Researcher: Our target is general secretion pathway protein G, a pilin-like component of the bacterial type II secretion system. The site is a surface of loops and strands, and the binder is an antibody Fv.

The target sequence is MAKGDIKAIAAALDMYKLDNFAYPSTQQGLEALVKKPTGNPQPKNWNKDGYLKKLPVDPWGNPYQYLAPGTKGPFDLYSLGADGKEGGSDNDADIGNWDN

The starting design is VH: QVQLVQSGAEVKKPGSSVKVSCKASGGDLSGHYMHWVRQAPGQGLEYLGYILPWLDETNYNEKFKGRVTITADKSTSTAYMELSSLRSEDTAVYYCARPSDNRYRPGLYYWGQGTMVTVSS VL: DVVMTQSPLSLPVTLGQPASISCRSSQSLVDSVGNTQLYWFQQRPGQSPRRLIYKLSNRDSGVPDRFSGSGSGTDFTLKISRVEAEDVGVYYCMQTIGLPWTFGQGTKLEIK

The two are predicted to dock like this:
């Protein structure tokens, strides 16, 4: 489920960039895929129907994490996993968009 | 272990350009952002912009009004920052910096040793 | 641009005593999922900056536990529980909520 959600969100982000010439910023967040964001970078051609009907939550009920610019690739998109906390437990908690 | 090694100090005249290099070793440059930051003598840190070499995408601080160009050569794992129309206030140490490989720990983790650029007539 | 304001700009401290450095942002650094995009760096004399703290309160590997970060939306603090001689240098906060990324002016920590 989490990997499927990450793929769907990533595809929506790519469509957002195609329309608007930039990914949403860290501040704008994934909510930019559902509701036209304010602030910079301003979306030039935001799709009036949005890019997702609503934001999915991960299997544990937490929001997916998003950074743009990220660490590697055009953005970082990941789930916090079962414990719902950032950092610490290395590999087991990190389900993300690792290949770009 | 990642190391960022920058080109040597330069002395330039006003109106000229400088191009500072930053070679990455012990790590992959093509997938990671490379950021540039400067520090004038006795002053704080000032962000210039970044390149994401994989997508050839750049972002520049508008303060520099198009005087900054950031490029990369993936084959040599080297990033470059060029500053044109130099002024005396551009005298500074210029750093390249890169995030760590840990996706949870974004931001500027690896730093080059800095390149002093002196602009004087 | 997000403005980052540090205080004090100069901080003389007696060895072994605590130190506290304040950083304030002109807007919230909390992103849409609740992460605080604030970083702390140490720059020892003659050296490049070294990251101490990422995302508000998380210490990097090899950073002594006497360093801690805390704060809320626009007000942040770096604490050193017991200052050691090696802690001399300039400390910077930095935000990554929006481009351009911006730094505070720096706080120079000195042993008195």
């Amino acid at each position: 489920m989490a990997k499927g959600d990450i793929k769907a969100i990533a595809a929506a982000l790519d469509m957002y960039k195609l329309d608007n010439f930039a990914y949403p910023s860290t501040q704008q967040g994934l909510e930019a895929l559902v509701k036209k964001p304010t602030g910079n970078p301003q979306p030039k051609n935001w799709n009036k129907d949005g890019y997702l009907k609503k934001l999915p939550v991960d299997p544990w009920g937490n929001p997916y994490q998003y950074l743009a610019p990220g660490t590697k690739g055009p953005f970082d998109l990941y789930s916090l996993g079962a414990d719902g906390k950032e950092g610490g437990s290395d590999n087991d908690a990190d389900i993300g968009n690792w290949d770009n | 272990q990642v190391q960022l090694v920058q080109s040597g100090a330069e002395v330039k005249k006003p109106g000229s350009s400088v191009k500072v290099s930053c070679k990455a070793s012990g790590g992959d440059l093509s997938g990671h952002y490379m950021h540039w930051v400067r520090q004038a003598p006795g002053q704080g840190l000032e962000y210039l912009g970044y390149i994401l070499p994989w997508l050839d995408e750049t972002n520049y601080n508008e303060k520099f009004k198009g005087r900054v160009t950031i490029t990369a050569d993936k084959s040599t794992s080297t990033a470059y920052m060029e500053l044109s129309s130099l002024r005396s206030e551009d005298t500074a140490v210029y750093y390249c910096a890169r995030p760590s490989d840990n996706r949870y720990r974004p931001g500027l983790y690896y730093w080059g040793q800095g390149t002093m650029v002196t602009v004087s007539s | 641009d997000v403005v980052m304001t540090q205080s004090p700009l100069s901080l003389p401290v007696t060895l072994g005593q605590p130190a506290s450095i304040s950083c304030r942002s002109s807007q919230s650094l909390v992103d849409s999922v609740g992460n605080t995009q604030l970083y702390w760096f140490q720059q020892r004399p003659g050296q490049s900056p070294r990251r101490l703290i990422y995302k508000l309160s998380n210490r990097d590997s090899g950073v002594p536990d006497r360093f801690s970060g805390s704060g809320s939306g626009t007000d942040f603090t770096l604490k050193i529980s017991r200052v050691e001689a090696e802690d001399v240098g300039v400390y910077y906060c930095m935000q990554t909520i929006g481009l351009p990324w911006t730094f505070g002016q720096g706080t120079k920590l000195e042993i008195k």

How do they meet?

Modeller: Every structure and binding effect here is a prediction, and nothing is measured. Numbering is sequential along each chain, not by an antibody scheme. Binder residues carry VH or VL; all others are the target's.

VH surrounds the target loop from Pro69 to Pro74, and its CDR-H3 reaches Glu86 and Trp98. VL shares Pro69 and meets Thr26, Gln27, Gln65 and Glu86. Each trial is compared with the parent, the best design so far.

Researcher: What is the net effect on binding when the parent receives VL p.Trp101Leu?

Modeller: A large predicted loss. In the parent, this CDR-L3 tryptophan rests against Pro69, while the variant has no reliable placement. Aromatic faces pair well with proline rings, and leucine probably cannot supply that surface.

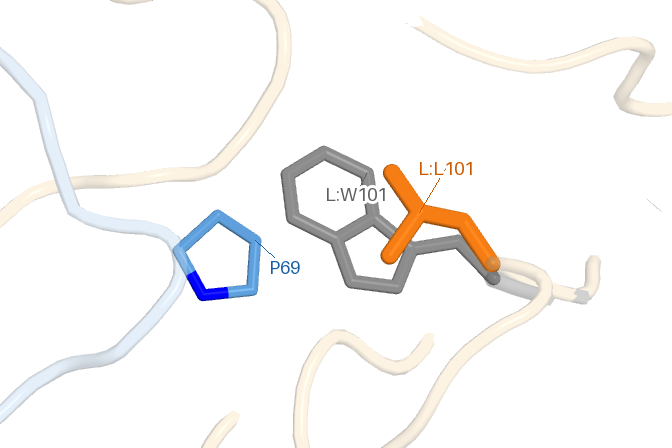
VL p.Trp101Leu is overlaid on the parent's pose beside Pro69, with the old side chain gray, the new one orange and target residues blue. The close-ups each come from a single predicted structure, whose polar contacts are dashed; the discussion ignores those that don't recur across predictions.

Researcher: Say what VH p.Leu52Tyr does to the interaction.

Modeller: Nothing notable; it is predicted to hold. The CDR-H2 leucine contacts Gly73, and tyrosine also reaches Pro74, while VL Lys55 loses its hydrogen bond to Tyr78. The ring seems to fit without net benefit, so the parent stays.

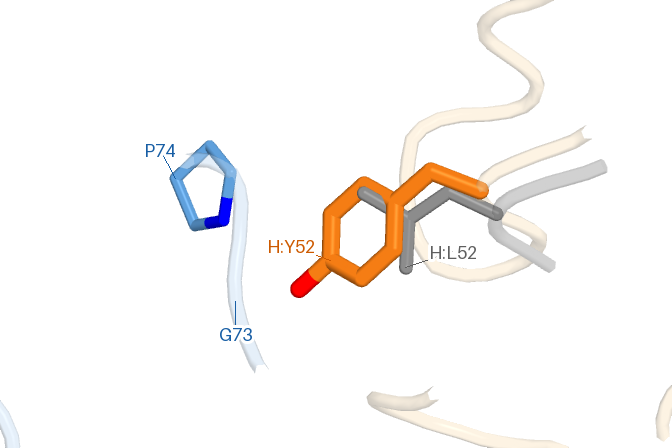
VH p.Leu52Tyr is shown with target Gly73 and Pro74.

Researcher: If we introduce VH p.Leu52Ile and VL p.Gly98Gln, should we expect improvement?

Modeller: Yes, a large improvement is expected, and this becomes the parent. VH Ile52 keeps the Gly73 contact, and VL Gln98 in CDR-L3 grazes Gln27, where glycine has no lasting contact. VH Tyr33 gains a backbone-to-backbone hydrogen bond with Thr71 and contact with Lys72, although its bond to Gly73 goes, as does that of VL Lys55 to Tyr78. Branching near the backbone or replacing a flexible glycine may steady the loops, but neither edit is isolated.

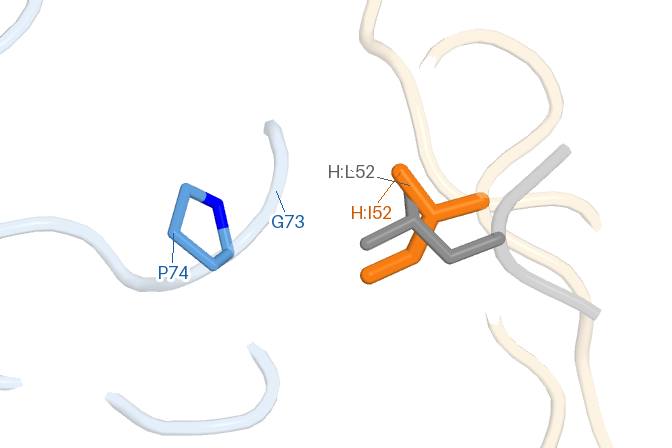
VH p.Leu52Ile is shown with target Gly73 and Pro74.

Researcher: Relative to the parent, would VH p.Tyr33Glu with VL p.Gln98Tyr raise or lower binding?

Modeller: Lower it, by the prediction. VH Tyr33, in CDR-H1, lies along Pro69 through Gly73 and hydrogen-bonds to the Thr71 and Pro74 backbone. Glutamate only contacts Thr71 and bonds to the Lys72 backbone. VL Tyr98 meets Gln27 and Asn40, which may not offset the reduced coverage of the loop.

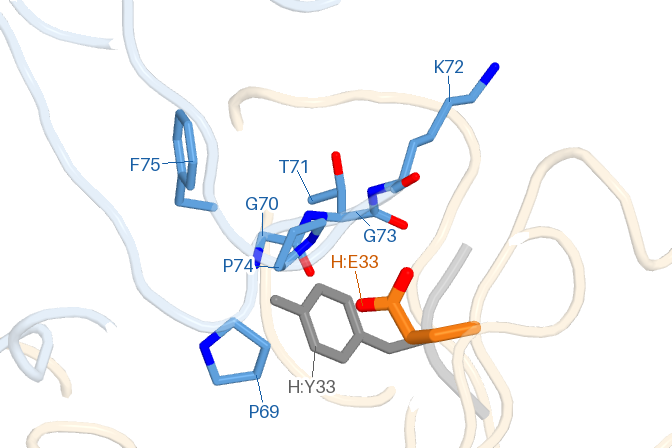
VH p.Tyr33Glu is shown along target Pro69 to Phe75.

Researcher: What is the net effect of VL p.Val33Ile with VL p.Asn35Tyr?

Modeller: A large net loss in predicted binding. Both sit in CDR-L1. Isoleucine keeps Pro63 and adds Gln65, but tyrosine trades asparagine's hydrogen bond to Gln65 for contact with Glu86. Losing that polar pairing is a plausible cause, though the edits come together and VH contacts also shift.

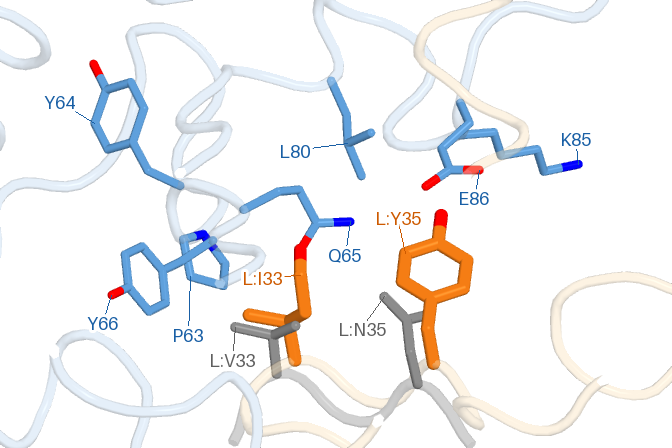
VL p.Val33Ile and VL p.Asn35Tyr appear with target residues including Pro63, Gln65 and Glu86.

Researcher: Say what VL p.Lys55Glu does to the interaction.

Modeller: It greatly loosens the modelled interaction. This CDR-L2 lysine forms a salt bridge with Glu86, and glutamate puts a negative charge beside that same carboxylate. Attraction turning into repulsion is the likely explanation.

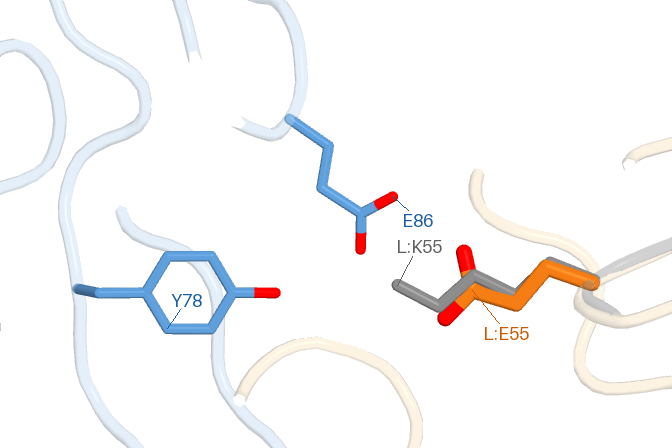
VL p.Lys55Glu is shown with target Tyr78 and Glu86.

Researcher: Should we expect VH p.Arg105Val with VL p.Gln37Thr to improve the binder?

Modeller: No, expect a steep decline. In the parent, VH Arg105 in CDR-H3 only brushes Thr71, and VL Gln37 in CDR-L1 lies against Thr26. The variant's pose is uncertain, and those modest contacts do not explain so large a drop.

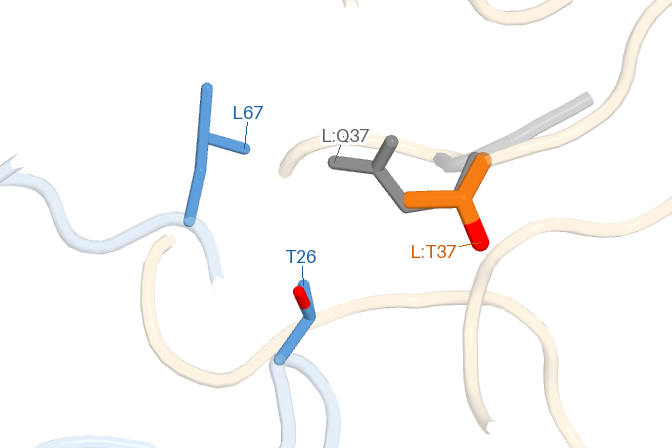
VL p.Gln37Thr is shown with target Thr26 and Leu67.

Researcher: Would VH p.Tyr104Leu with VL p.Trp101Tyr raise or lower binding?

Modeller: It is predicted to lower it sharply, leaving no dependable pose. The parent's VH Tyr104, in CDR-H3, touches Tyr78, Glu86 and Gly87 and hydrogen-bonds to Asp94, while VL Trp101 covers Pro69. Either edit could matter, though the earlier leucine result at VL 101 casts suspicion on shrinking the tryptophan.

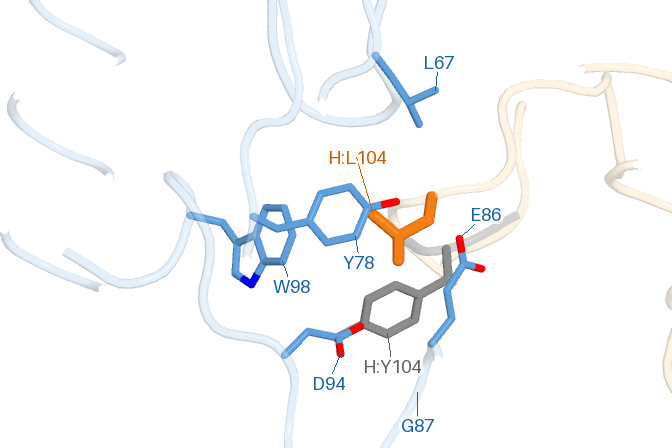
VH p.Tyr104Leu appears with target residues including Tyr78, Glu86, Gly87 and Asp94.

Researcher: What is the net effect of VH p.Tyr33Lys with VH p.Arg103Tyr?

Modeller: A large loss in computed binding. The edits replace the ring lying along the Pro69 loop and the CDR-H3 arginine resting on Trp98. With no trustworthy pose for the variant, its new contacts are unknown, and neither edit can be singled out.

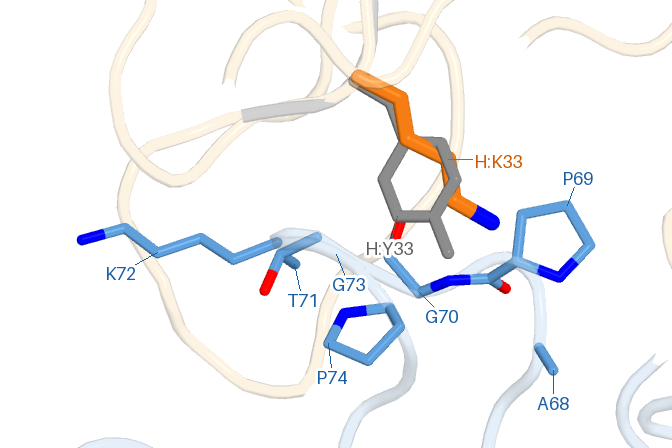
VH p.Tyr33Lys is overlaid on the parent's pose along target Ala68 to Pro74.

Researcher: Say what VH p.Tyr33Lys does when paired with VH p.Tyr104Ala.

Modeller: The pair loosens the predicted interaction. Lysine bonds to the Gly70 backbone and touches Lys72, covering less of the loop than tyrosine. VH Ala104 keeps Tyr78 and bonds to Thr71 through its backbone, but gives up Glu86, Gly87 and Asp94. The new bonds apparently do not repay the lost aromatic surface.

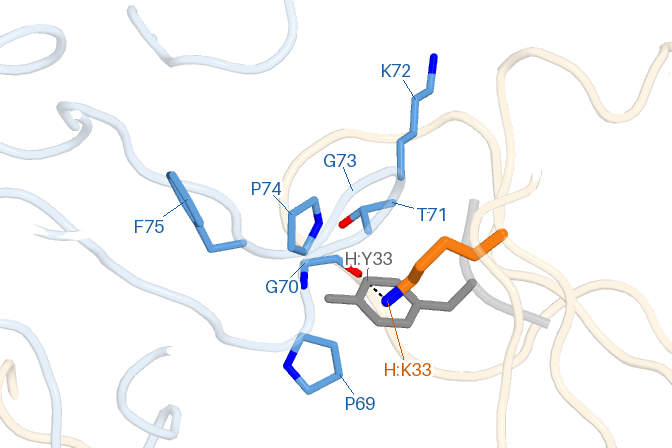
VH p.Tyr33Lys is shown along target Pro69 to Phe75.

Researcher: If we introduce VH p.Leu29Phe and VL p.Gln37Tyr, should the binder improve?

Modeller: Yes, improvement is expected, and both edits carry forward. VL Tyr37 keeps glutamine's Thr26 contact and adds Leu67, a nonpolar partner suited to a ring. VH 29, in CDR-H1, has no persistent target contact either way. The tyrosine is the more visible explanation, but phenylalanine could help indirectly by shaping its loop.

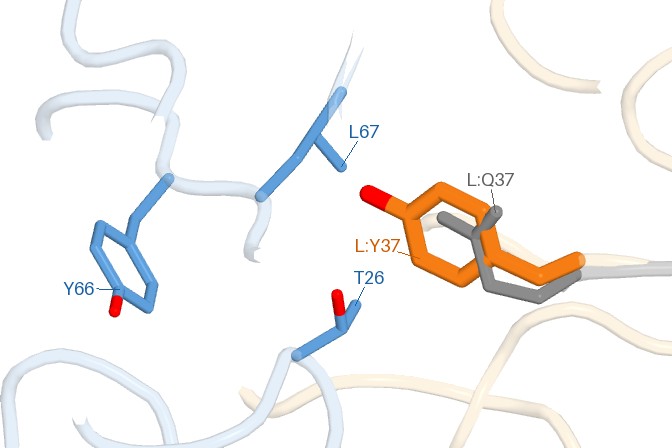
VL p.Gln37Tyr is shown with target Thr26, Tyr66 and Leu67.

Researcher: Relative to this parent, would VH p.Arg103Asn with VH p.Pro106Phe raise or lower binding?

Modeller: Lower it greatly, the prediction says. Here VH Arg103 only skims residues such as Thr71 and Asp76, while VH Pro106 sits against Leu67. The variant cannot be placed reliably. Exchanging rigid proline for a bulky aromatic may distort CDR-H3, though the arginine edit could contribute.

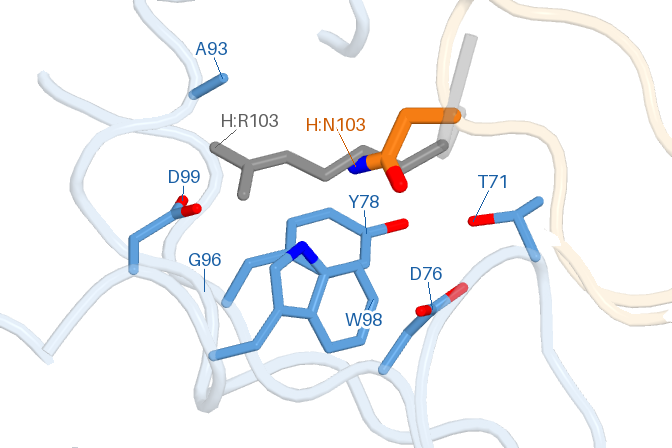
VH p.Arg103Asn is overlaid on the parent's pose with target residues including Thr71, Asp76 and Trp98.

Researcher: What is the net effect of VH p.Tyr33Asn?

Modeller: A net gain in predicted binding, making this the parent. Asparagine gives up tyrosine's contacts with Pro69 and Pro74, keeps the hydrogen bonds to the Gly70 and Gly73 backbone, and adds a backbone-to-backbone bond with Thr71. Nearby, VH Ile52 reaches Pro74 and VH Trp54 bonds to the Lys72 backbone, although VH Asp28 loses a salt bridge to Lys72 and VH Gly31 its bond to Gly73. A compact amide may let the loop settle closer while satisfying its exposed backbone.

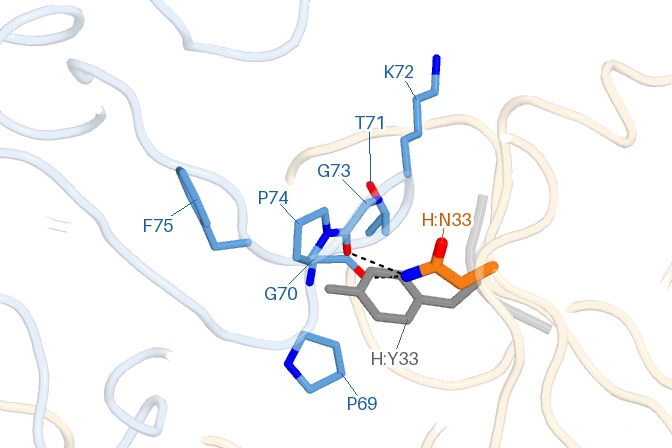
VH p.Tyr33Asn is shown along target Pro69 to Phe75.

Researcher: Say what VH p.Asn102Leu with VH p.Tyr104Thr does to the interaction.

Modeller: Nothing notable is predicted, so the parent stays. Leucine grazes Thr71, where asparagine makes no regular contact. Threonine retains Tyr78 but loses Glu86 and Gly87. The ring at VH 104 therefore seems dispensable here, unless the leucine compensates.

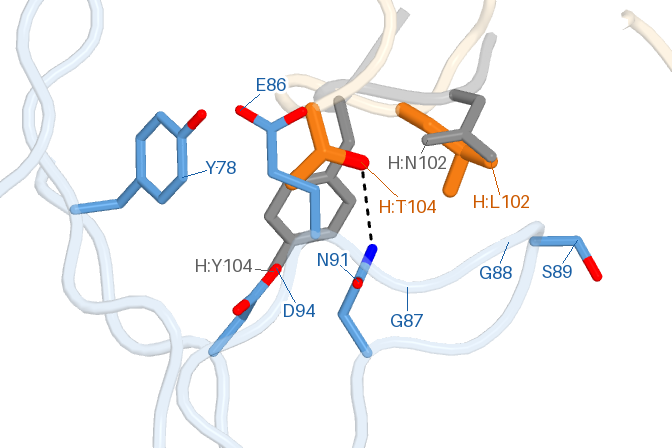
VH p.Tyr104Thr and VH p.Asn102Leu appear with target residues including Tyr78, Glu86 and Gly87.

Researcher: Should we expect improvement from VH p.Asn33Gln with VH p.Arg103Ser?

Modeller: No, expect a decline. Glutamine keeps the bonds to Gly70 and Gly73 but loses the Thr71 bond and the close fit against the loop, perhaps because it is longer. Serine keeps Trp98 and exchanges arginine's salt bridge to Asp99 for hydrogen bonds to Thr71 and Asp76. Either change could be responsible.

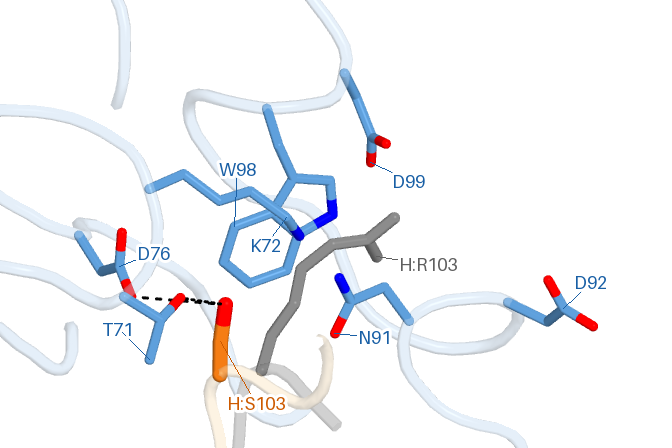
VH p.Arg103Ser appears with target residues including Thr71, Asp76, Trp98 and Asp99.

Researcher: Would VH p.Asn33Ser with VL p.Ile97Val be expected to raise or lower binding?

Modeller: Lower it, most likely. Serine only brushes Gly70 and Thr71, without asparagine's hydrogen bonds. In CDR-L3, valine keeps isoleucine's Gln27 contacts and swaps packing against Thr26 for a backbone bond. I suspect serine is too short, though its effect is not isolated.

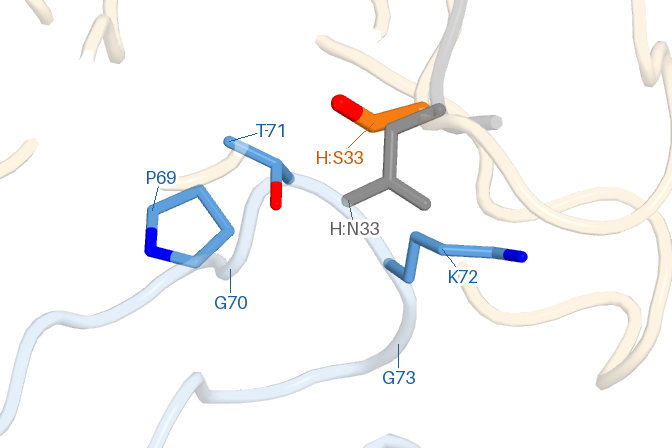
VH p.Asn33Ser is shown along target Pro69 to Gly73.

Researcher: What is the net effect of VH p.Gly31Asp with VH p.Tyr50Trp?

Modeller: No net effect is predicted, and neither is kept. Aspartate in CDR-H1 touches Thr71 and Lys72 as lightly as glycine does, forming no salt bridge. Tryptophan in CDR-H2 meets Pro69 as tyrosine does, suggesting that either ring serves.

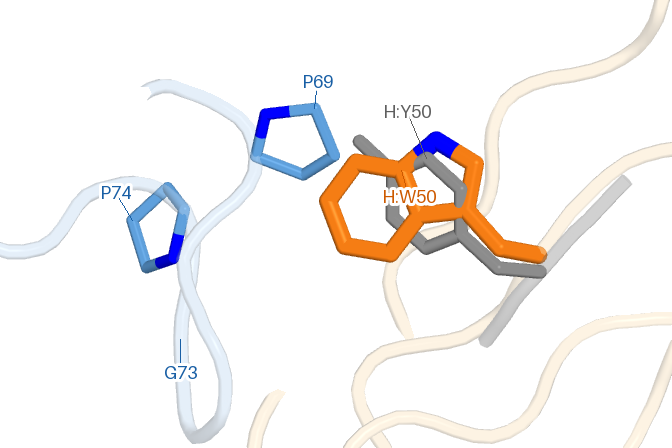
VH p.Tyr50Trp is shown with target Pro69, Gly73 and Pro74.

Researcher: Say what VH p.Ile52Pro with VH p.Arg103Lys does to the interaction.

Modeller: The modelled interaction holds, and the parent stays. Proline only skims Lys72 and Gly73, where isoleucine fits against Gly73 and Pro74. Lysine keeps Trp98, losing both the Asp99 salt bridge and arginine's unfavorable closeness to Lys72. VL Ser28 gains a hydrogen bond to Gln27, and these changes may cancel.

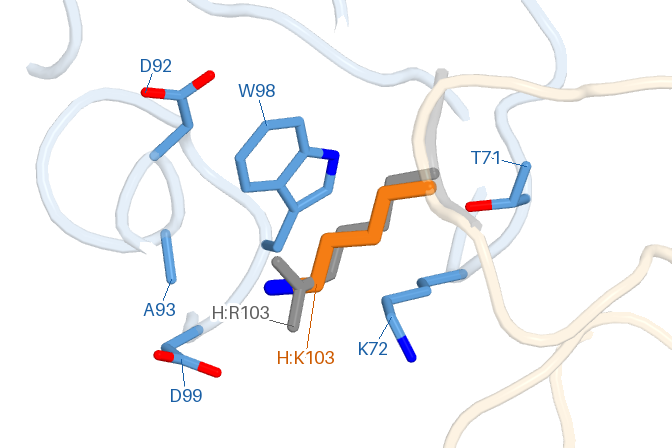
VH p.Arg103Lys appears with target residues including Lys72, Trp98 and Asp99.

Researcher: Which design is best overall?

Modeller: The one carrying VH p.Leu29Phe, p.Tyr33Asn and p.Leu52Ile with VL p.Gln37Tyr and p.Gly98Gln. It is predicted to bind far better than the start, and its interface is modelled with confidence.

Its sequence is VH: QVQLVQSGAEVKKPGSSVKVSCKASGGDFSGHNMHWVRQAPGQGLEYLGYIIPWLDETNYNEKFKGRVTITADKSTSTAYMELSSLRSEDTAVYYCARPSDNRYRPGLYYWGQGTMVTVSS VL: DVVMTQSPLSLPVTLGQPASISCRSSQSLVDSVGNTYLYWFQQRPGQSPRRLIYKLSNRDSGVPDRFSGSGSGTDFTLKISRVEAEDVGVYYCMQTIQLPWTFGQGTKLEIK

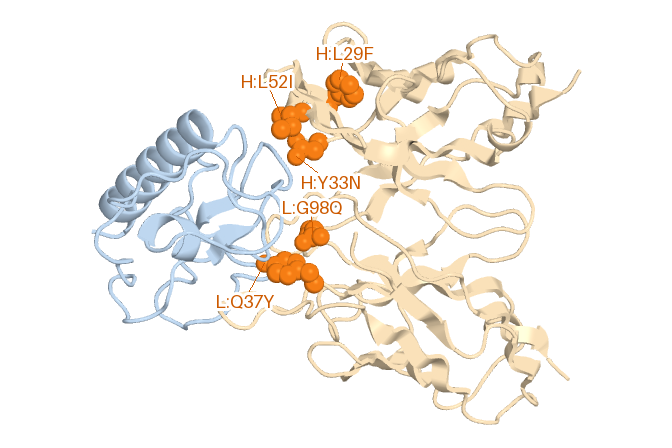
The final complex shows the target in pale blue and the binder in pale orange, with side chains that differ from the start as orange spheres.

Researcher: What does this target want from a binder?

Modeller: The predictions favor hydrogen bonds to the backbone from Gly70 to Gly73, best supplied here by asparagine at VH 33, along with tryptophan at VL 101 against Pro69 and a positive charge at VL 55 facing Glu86. Single edits support each of these.

Paired edits, less conclusively, favor tyrosine at VL 37 across Thr26 and Leu67, a small amide at VL 35 for Gln65, and VH Ile52 together with VL Gln98. They also suggest keeping VH Pro106 and a long positive side chain at VH 103 beside Trp98. VH 50, 52 and 104 tolerate some variation.

The predictions argue against an acid facing Glu86 or a smaller residue at VL 101 and, more tentatively, against charged residues, glutamine or serine at VH 33.